How can an antibody grip a surface that is both greasy and charged? This largely helical site, on a DUF1330 domain-containing protein from Gammaproteobacteria, mixes aromatic rings with acidic and basic side chains. Covering a ring is usually favorable, but a charge stripped of water needs a polar partner.

Target sequence: MNKKGYLLAELTITDPSVFYEDYMTKVKPILKKFEAKFLVATDSPEVIEGERVVPRVIFLEFSSVEKAREFYYSPEYEDIIDFRFKSSSAHLYILDGLPG

Starting antibody Fv: VH: QVQLVQSGAEVKKPGASVKVSCKAFGYTFAFHAIHWVRQAPGQGLEWVGWIIPYNGRTRYAQKFQGRVTMTRDTSISTAYMELSRLRSDDTAVYYCARSGNHLQPYFKSWGQGTMVTVSS VL: DIQMTQSPSSVSASVGDRVTIACQASQYVSHLLNWYQQRPGKAPQLLIYAISNLQSGVPSRFSGSGSGTDFTLTINSLQPEDFATYYCQQGSKSPYTFGGGTKLEIK

A model of the two together, with the target as the first chain:
């Protein structure tokens, strides 16, 4: 069926220069290649409940969970993922969508 | 619990090759990088490389490029490291280690180590 | 490659002592600095990741601090099981290099 795949990231940016200038400039073309759709990209999520600080949320839609995995494990992303690791900390999830 | 179980000790002559195995338990093998790290007797730790079991992609330290091959068999949750054209200074304990979450570059769980002795 | 320099290379201390081990990177490694403990004849074990986060099961007498290029591991109130070799490791750029190690010996 038409089950989408999702990538949800909760990020704390620890080095904005590396994150925006090195990582984001390189990951955007890769995301476009894998046809990722931004559903949410915010630097100011409203925390309704819980004590955890969540400064940035990214929510992506892919045509399937398999496509989301193909992006994450792609040679292109592997070549640049270290820029994200050294410029941020993250809780990052790949999620299988419900049918529909 | 996460567990990595390595193959037994090997004694080799210079010029030979060795293939060390690392069988994973307790997690989804495909989604976490496996690193290889060696330790010569009385010496420190040296990173050899990694493999991503999902797609078999590898990256090796420049020092080992051309002599090391890392592979995996996802059907039995096992990673392999083969080192060729062995020299006496390749004598070391070889460890496999699982990355943190997926590709994060810290070594959360370690195998017990495989002693490789290269002597004439 | 990023070279990691540990000091001291060995230290003698008594049970109950406080010990500090230093680790210096040749280049900026941000927060991607990890610490491992290796007991004689055993595999290394992750102690601390990302400067200061204790791995599950690690006693609170261990702590990490530092930033950028200069990092420390502190052990408060040494216990008999803490006599081991300690390694720092940078995760910023492959090859993911280790410090030379610091052997902690009982005085």
């Amino acid at each position: 069926m038409n089950k989408k795949g999702y990538l949800l990231a909760e990020l704390t940016i620890t080095d904005p220069s590396v994150f925006y200038e090195d990582y984001m400039t390189k990951v955007k073309p890769i995301l476009k290649k894998f046809e990722a759709k931004f559903l949410v990209a915010t630097d100011s999520p409203e925390v309704i409940e819980g004590e955890r600080v969540v400064p940035r949320v990214i929510f992506l839609e892919f045509s399937s969970v398999e496509k989301a995995r193909e992006f994450y494990y792609s040679p292109e992303y592997e070549d640049i993922i270290d820029f994200r690791f050294k410029s941020s900390s993250a809780h990052l999830y790949i999620l299988d969508g419900l049918p529909g | 619990q996460v567990q990595l179980v390595q193959s037994g000790a090997e004694v080799k002559k210079p010029g030979a090759s060795v293939k060390v195995s690392c069988k994973a338990f307790g997690y989804t093998f495909a989604f976490h990088a496996i690193h290889w790290v060696r330790q010569a007797p009385g010496q420190g730790l040296e990173w050899v490389g990694w493999i991503i079991p999902y797609n078999g992609r590898t990256r090796y330290a420049q020092k080992f490029q051309g002599r090391v091959t890392m592979t995996r068999d996802t059907s039995i949750s096992t990673a392999y490291m083969e080192l060729s054209r062995l020299r006496s200074d390749d004598t070391a304990v070889y460890y496999c280690a699982r990355s943190g979450n997926h590709l994060q570059p810290y070594f959360k769980s370690w195998g017990q180590g495989t002693m490789v002795t290269v002597s004439s | 490659d990023i070279q990691m320099t540990q000091s001291p290379s060995s230290v003698s201390a008594s049970v109950g002592d406080r010990v500090t081990i230093a680790c210096q990177a040749s280049q900026y490694v941000s927060h991607l600095l990890n610490w491992y403990q290796q007991r004689p004849g055993k595999a290394p074990q992750l102690l601390i990741y990302a400067i200061s986060n204790l791995q599950s099961g690690v006693p609170s007498r261990f702590s990490g601090s530092g930033s950028g290029t200069d990092f420390t591991l502190t052990i408060n109130s040494l216990q008999p099981e803490d006599f081991a070799t300690y390694y720092c490791q940078q995760g910023s750029k492959s090859p993911y290099t280790f410090g030379g190690g610091t052997k902690l010996e009982i005085k």

Every structure and binding effect here is computed, and none is measured. The prefixes H: and L: mark the binder's heavy and light chains, each numbered sequentially, while target residues have no prefix. Each variant is compared with the working design, the best so far.

## Variant 1: L:S30T

In CDR-L1, L:Ser30 hydrogen-bonds to the backbone of Lys86. Is L:S30T expected to increase affinity for the target?

Prediction: No; a decrease is expected. The variant cannot be placed reliably on the target, so its contacts offer no explanation. Serine stays.

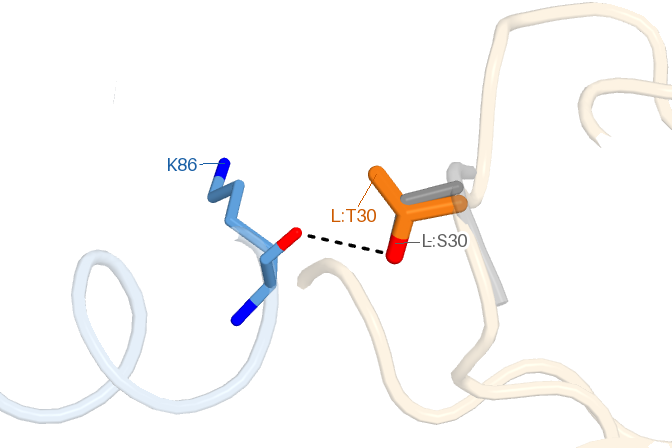
L:S30T beside Lys86, with the old side chain gray, the new one orange and the target's residues blue. These views use one predicted model apiece and draw its polar contacts as dashes; the text follows the consensus of the predictions, so the two can differ.

## Variant 2: H:R57H

In CDR-H2, H:Arg57 rests against Pro75 and Glu78 and forms salt bridges with Glu78 and Asp79. Does the H:R57H variant gain or lose affinity?

Prediction: It gains modelled affinity, and the edit is carried forward. Histidine keeps the packing and trades the salt bridges for a hydrogen bond to Glu78. Elsewhere, H:Leu103 shifts from Phe85 to Tyr73, and L:His31 loses its hydrogen bond to the Ser88 backbone. Since H:Arg59 already pairs with both acids, a compact ring may fit better than a second arginine.

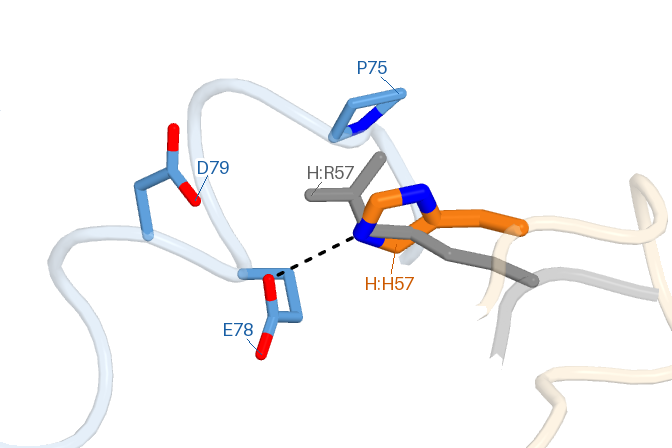
H:R57H with Pro75, Glu78 and Asp79.

## Variant 3: H:H102G

In CDR-H3, H:His102 lies against Tyr72 and hydrogen-bonds to Tyr73. Say we introduce H:H102G. Gain, loss, or no real change in binding?

Prediction: A large computed gain, and glycine joins the working design. It only grazes Tyr72, but the backbone of neighboring H:Leu103 now hydrogen-bonds to that residue. Glycine's small size and flexibility probably let the loop settle into a better position.

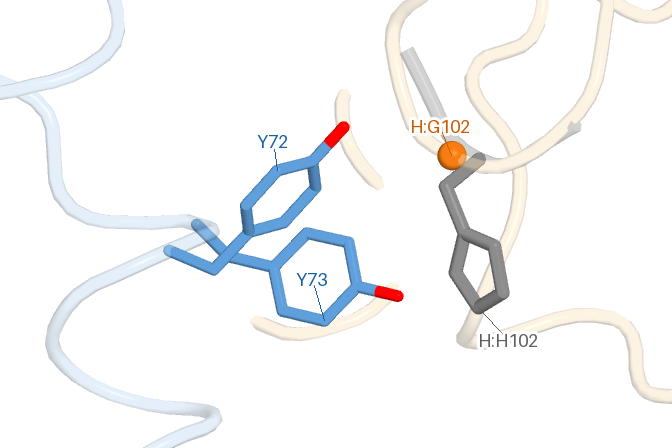
H:H102G with Tyr72 and Tyr73.

## Variant 4: H:L103V

Besides making that backbone bond, H:Leu103 nestles among Tyr72, Tyr73 and Ile81. Is H:L103V expected to increase affinity?

Prediction: No; a large decrease is expected, and leucine stays. No trustworthy model of the complex emerges, so the reason is conjecture. Valine is shorter and branches nearer the backbone, and may fail to reach across this hydrophobic patch.

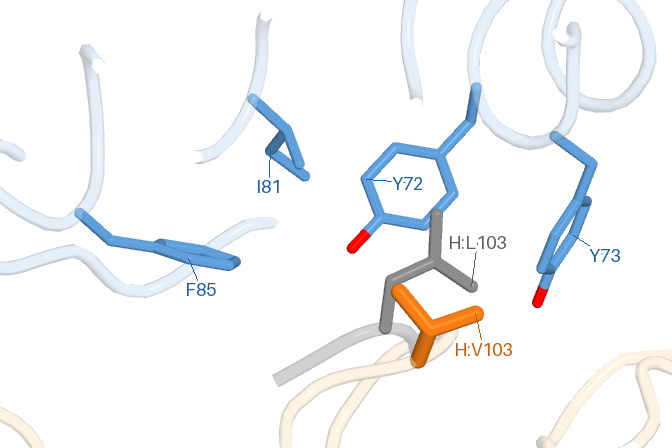
H:L103V with Tyr72, Tyr73, Ile81 and Phe85.

## Variant 5: L:S94K

In CDR-L3, L:Ser94 makes only glancing contact with Asp82. Does the L:S94K variant gain or lose affinity?

Prediction: It gains predicted affinity, and the edit is kept. Lysine forms salt bridges with Glu78 and Asp82. Its length apparently delivers a positive charge to acids that serine can hardly reach.

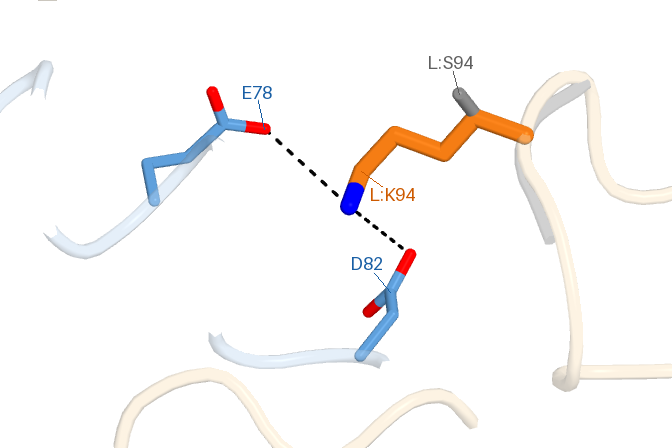
L:S94K with Glu78 and Asp82.

## Variant 6: H:L103Y

Back in CDR-H3, H:Leu103 still contacts Tyr72, Tyr73 and Ile81, with its backbone bonded to Tyr72. Suppose we make H:L103Y. Gain, loss, or no real change?

Prediction: A large loss in modelled binding, so leucine remains. Tyrosine keeps those contacts, adds Glu78 and Phe85, and hydrogen-bonds to the Tyr73 backbone, while H:Ile52 loses touch with Glu78. The contacts alone do not explain such a drop. Perhaps the larger ring crowds the site or shields Glu78 from water.

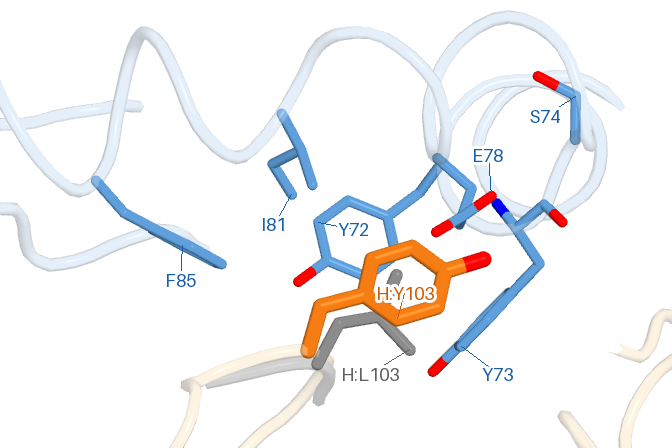
H:L103Y with Tyr72, Tyr73, Glu78, Ile81 and Phe85.

## Variant 7: L:Y96A

In the working design, L:Tyr96 of CDR-L3 just brushes Asp82. Should we expect L:Y96A to increase affinity?

Prediction: No; essentially no change is expected. Alanine makes no lasting contact with the target, which suggests that the ring contributes little in this setting. The edit is not adopted.

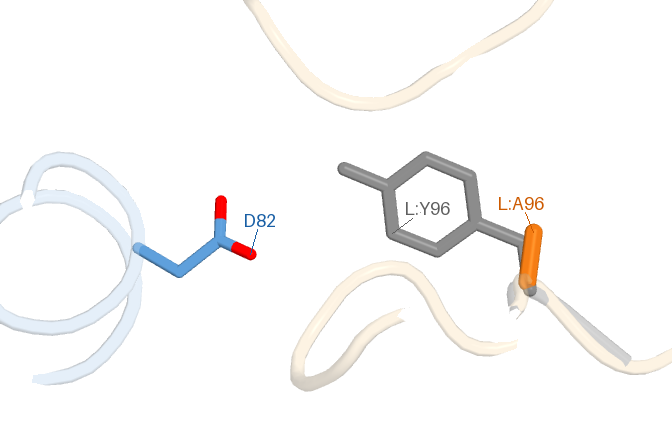
L:Y96A with Asp82.

## Variant 8: H:H57R

In CDR-H2, H:His57 sits against Pro75 and Glu78 and hydrogen-bonds to the latter. Does H:H57R gain or lose affinity in the present working design?

Prediction: It loses computed affinity, and histidine stays. Arginine touches Pro75 and recovers the salt bridges to Glu78 and Asp79, but neither it nor H:Ile52 now packs against Glu78. Both comparisons at this position suggest that fit matters more than added charge.

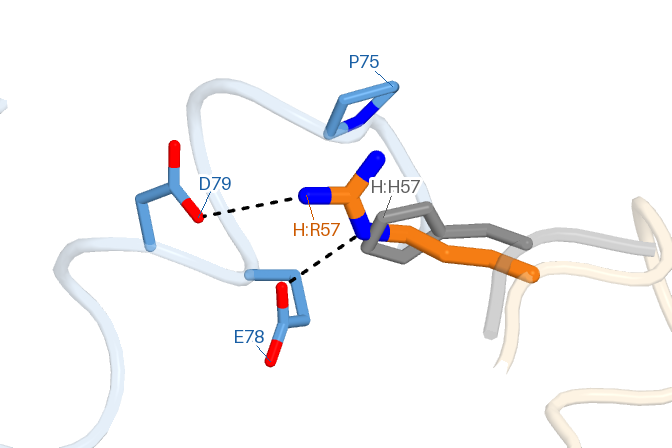
H:H57R with Pro75, Glu78 and Asp79.

## Variant 9: L:H31N

In CDR-L1, L:His31 hydrogen-bonds to the Phe85 backbone and leans on Lys86. Say we put in L:H31N. Gain, loss, or no real change?

Prediction: No real change in modelled binding, and histidine is retained. Asparagine merely skims Phe85. The lost interactions may be worth little because water can replace an exposed hydrogen bond.

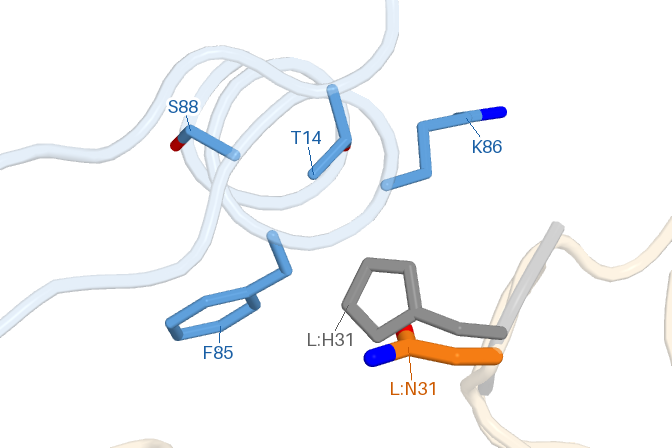
L:H31N with Thr14, Phe85, Lys86 and Ser88.

## Variant 10: H:R59M

In CDR-H2, H:Arg59 forms salt bridges with Glu78 and Asp79. Is H:R59M expected to raise affinity?

Prediction: No; a decrease is expected, so arginine stays. Methionine scarcely reaches Glu78, and H:His57 also loses its packing and hydrogen bond with that acid. The arginine probably both balances the negative charge and holds Glu78 in place for the histidine.

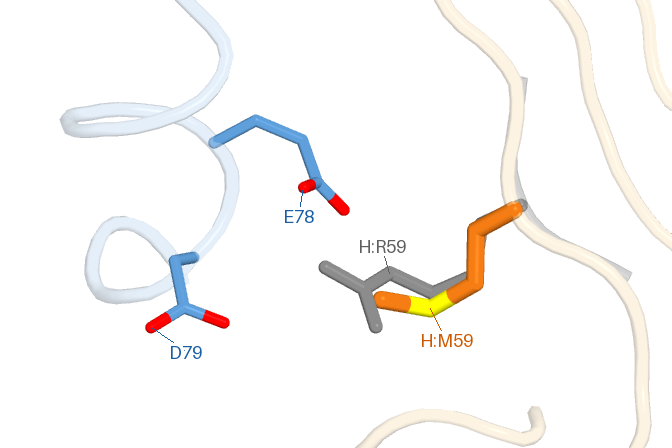
H:R59M with Glu78 and Asp79.

## Variant 11: L:S92R

In CDR-L3, L:Ser92 lightly touches Asp82 and Lys86. Does the L:S92R variant gain or lose affinity?

Prediction: It loses predicted affinity and is set aside. Arginine presses against Lys86, bringing positive charges together, so repulsion is the likely cause. Unlike L:Lys94 in the same loop, it finds no acidic partner.

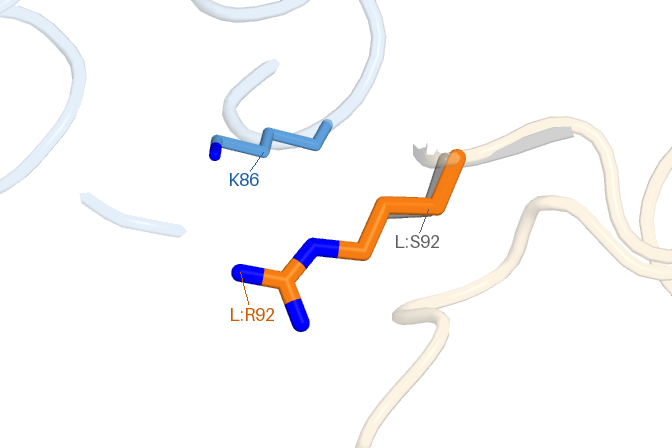
L:S92R with Lys86.

## Variant 12: L:I51A

In CDR-L2, L:Ile51 has no persistent contact with the target. Suppose we introduce L:I51A. Gain, loss, or no real change?

Prediction: No real change in computed binding, and the working design stands. Alanine also stays clear of the target. L:His31 loses its contacts with Phe85 and Lys86, a further hint that they are dispensable.

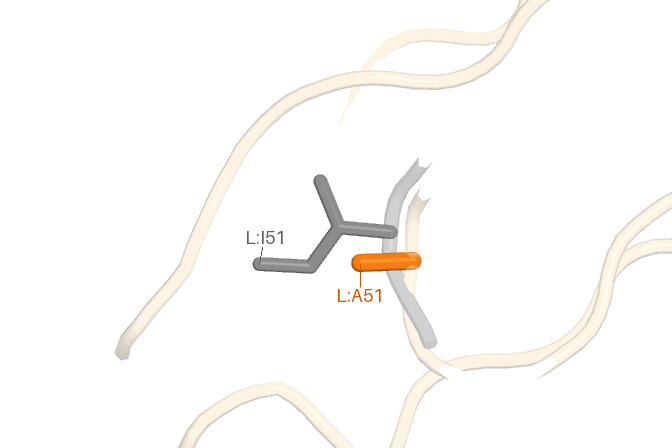
L:I51A, with no target residue near enough to draw.

## Variant 13: H:Y54R

In CDR-H2, H:Tyr54 lies across Arg69, Glu70 and Tyr73. Is H:Y54R expected to increase affinity?

Prediction: No; a large decrease is expected, and tyrosine stays. The variant's placement is too uncertain to assign new contacts. Plausibly, arginine gives up broad aromatic packing and meets repulsion from Arg69, despite the nearby Glu70.

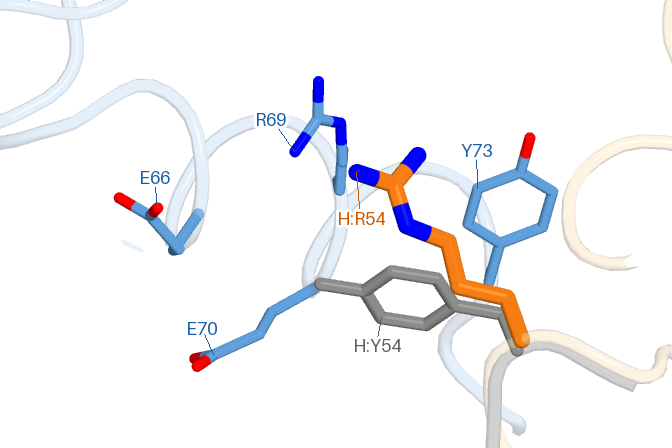
H:Y54R overlaid on the working design's pose, with Glu66, Arg69, Glu70 and Tyr73.

## Variant 14: L:L32T

In CDR-L1, L:Leu32 rests on Phe85 and Lys86. Does the L:L32T variant gain or lose affinity?

Prediction: Neither; modelled affinity is about the same, and leucine remains. Threonine keeps both contacts. L:His31 gains a hydrogen bond to Thr14 and contact with Ser88, and L:Tyr96 settles against Asp82. These additions may be weak, or may simply offset the smaller hydrophobic side chain.

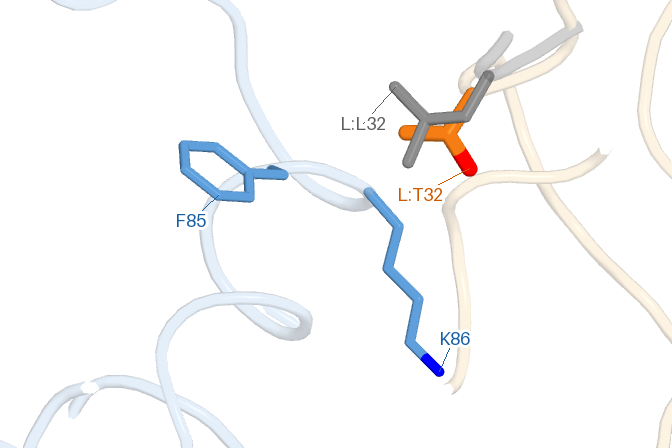
L:L32T with Phe85 and Lys86.

## Variant 15: L:L32I

With L:Leu32 still against Phe85 and Lys86, say we make L:L32I. Gain, loss, or no real change?

Prediction: No real change in expected binding, so the edit is left out. Isoleucine touches the same residues as leucine and threonine, suggesting that this position is undemanding about exact shape.

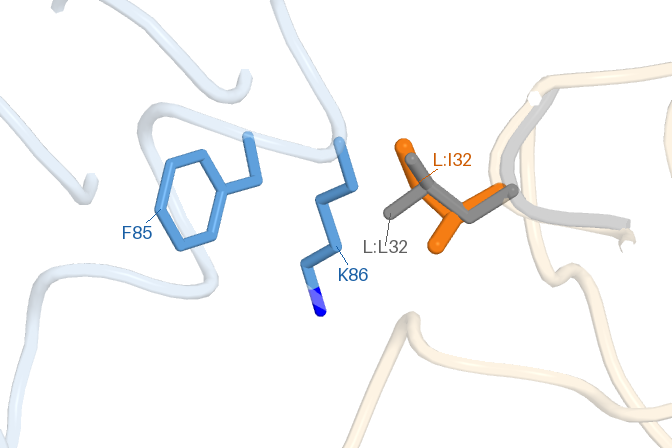
L:L32I with Phe85 and Lys86.

## What does this target want from a binder?

The best design overall carries H:R57H, H:H102G and L:S94K. It is predicted to bind far better than the start, and its interface is modelled with confidence.

Final sequence: VH: QVQLVQSGAEVKKPGASVKVSCKAFGYTFAFHAIHWVRQAPGQGLEWVGWIIPYNGHTRYAQKFQGRVTMTRDTSISTAYMELSRLRSDDTAVYYCARSGNGLQPYFKSWGQGTMVTVSS VL: DIQMTQSPSSVSASVGDRVTIACQASQYVSHLLNWYQQRPGKAPQLLIYAISNLQSGVPSRFSGSGSGTDFTLTINSLQPEDFATYYCQQGSKKPYTFGGGTKLEIK

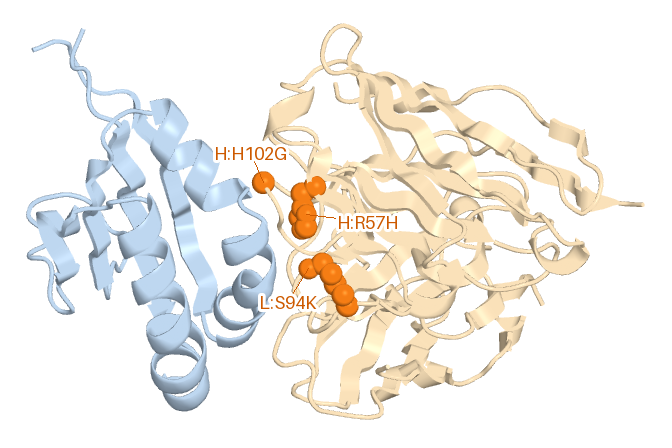
The whole final complex, with the target pale blue, the binder pale orange and the side chains that differ from the start as orange spheres.

At the hydrophobic patch of Tyr72, Tyr73 and Ile81, the predictions favor H:Leu103, with both valine and tyrosine faring far worse. They also favor tiny H:Gly102 beside it, probably because it lets the loop's backbone bond to Tyr72. Over Arg69 and Tyr73, they strongly prefer aromatic H:Tyr54 to arginine. H:Phe31, H:Trp50, H:Ile52, H:Asn55, H:Gln104 and H:Pro105 also line the interface, but no variant tests them.

At the acidic patch of Glu78, Asp79 and Asp82, the predictions favor long, positive side chains, H:Arg59 and L:Lys94, alongside the compact, polar H:His57. They disfavor arginine in place of that histidine, or in place of L:Ser92, where it meets Lys86. They also prefer L:Ser30 to threonine, for reasons that remain unclear.

L:His31, L:Leu32, L:Ile51 and L:Tyr96 tolerate the edits tried. Overall, the predictions favor side chains sized to the aromatic patch and positive charge placed selectively at the acids, and they do not reward extra contacts for their own sake.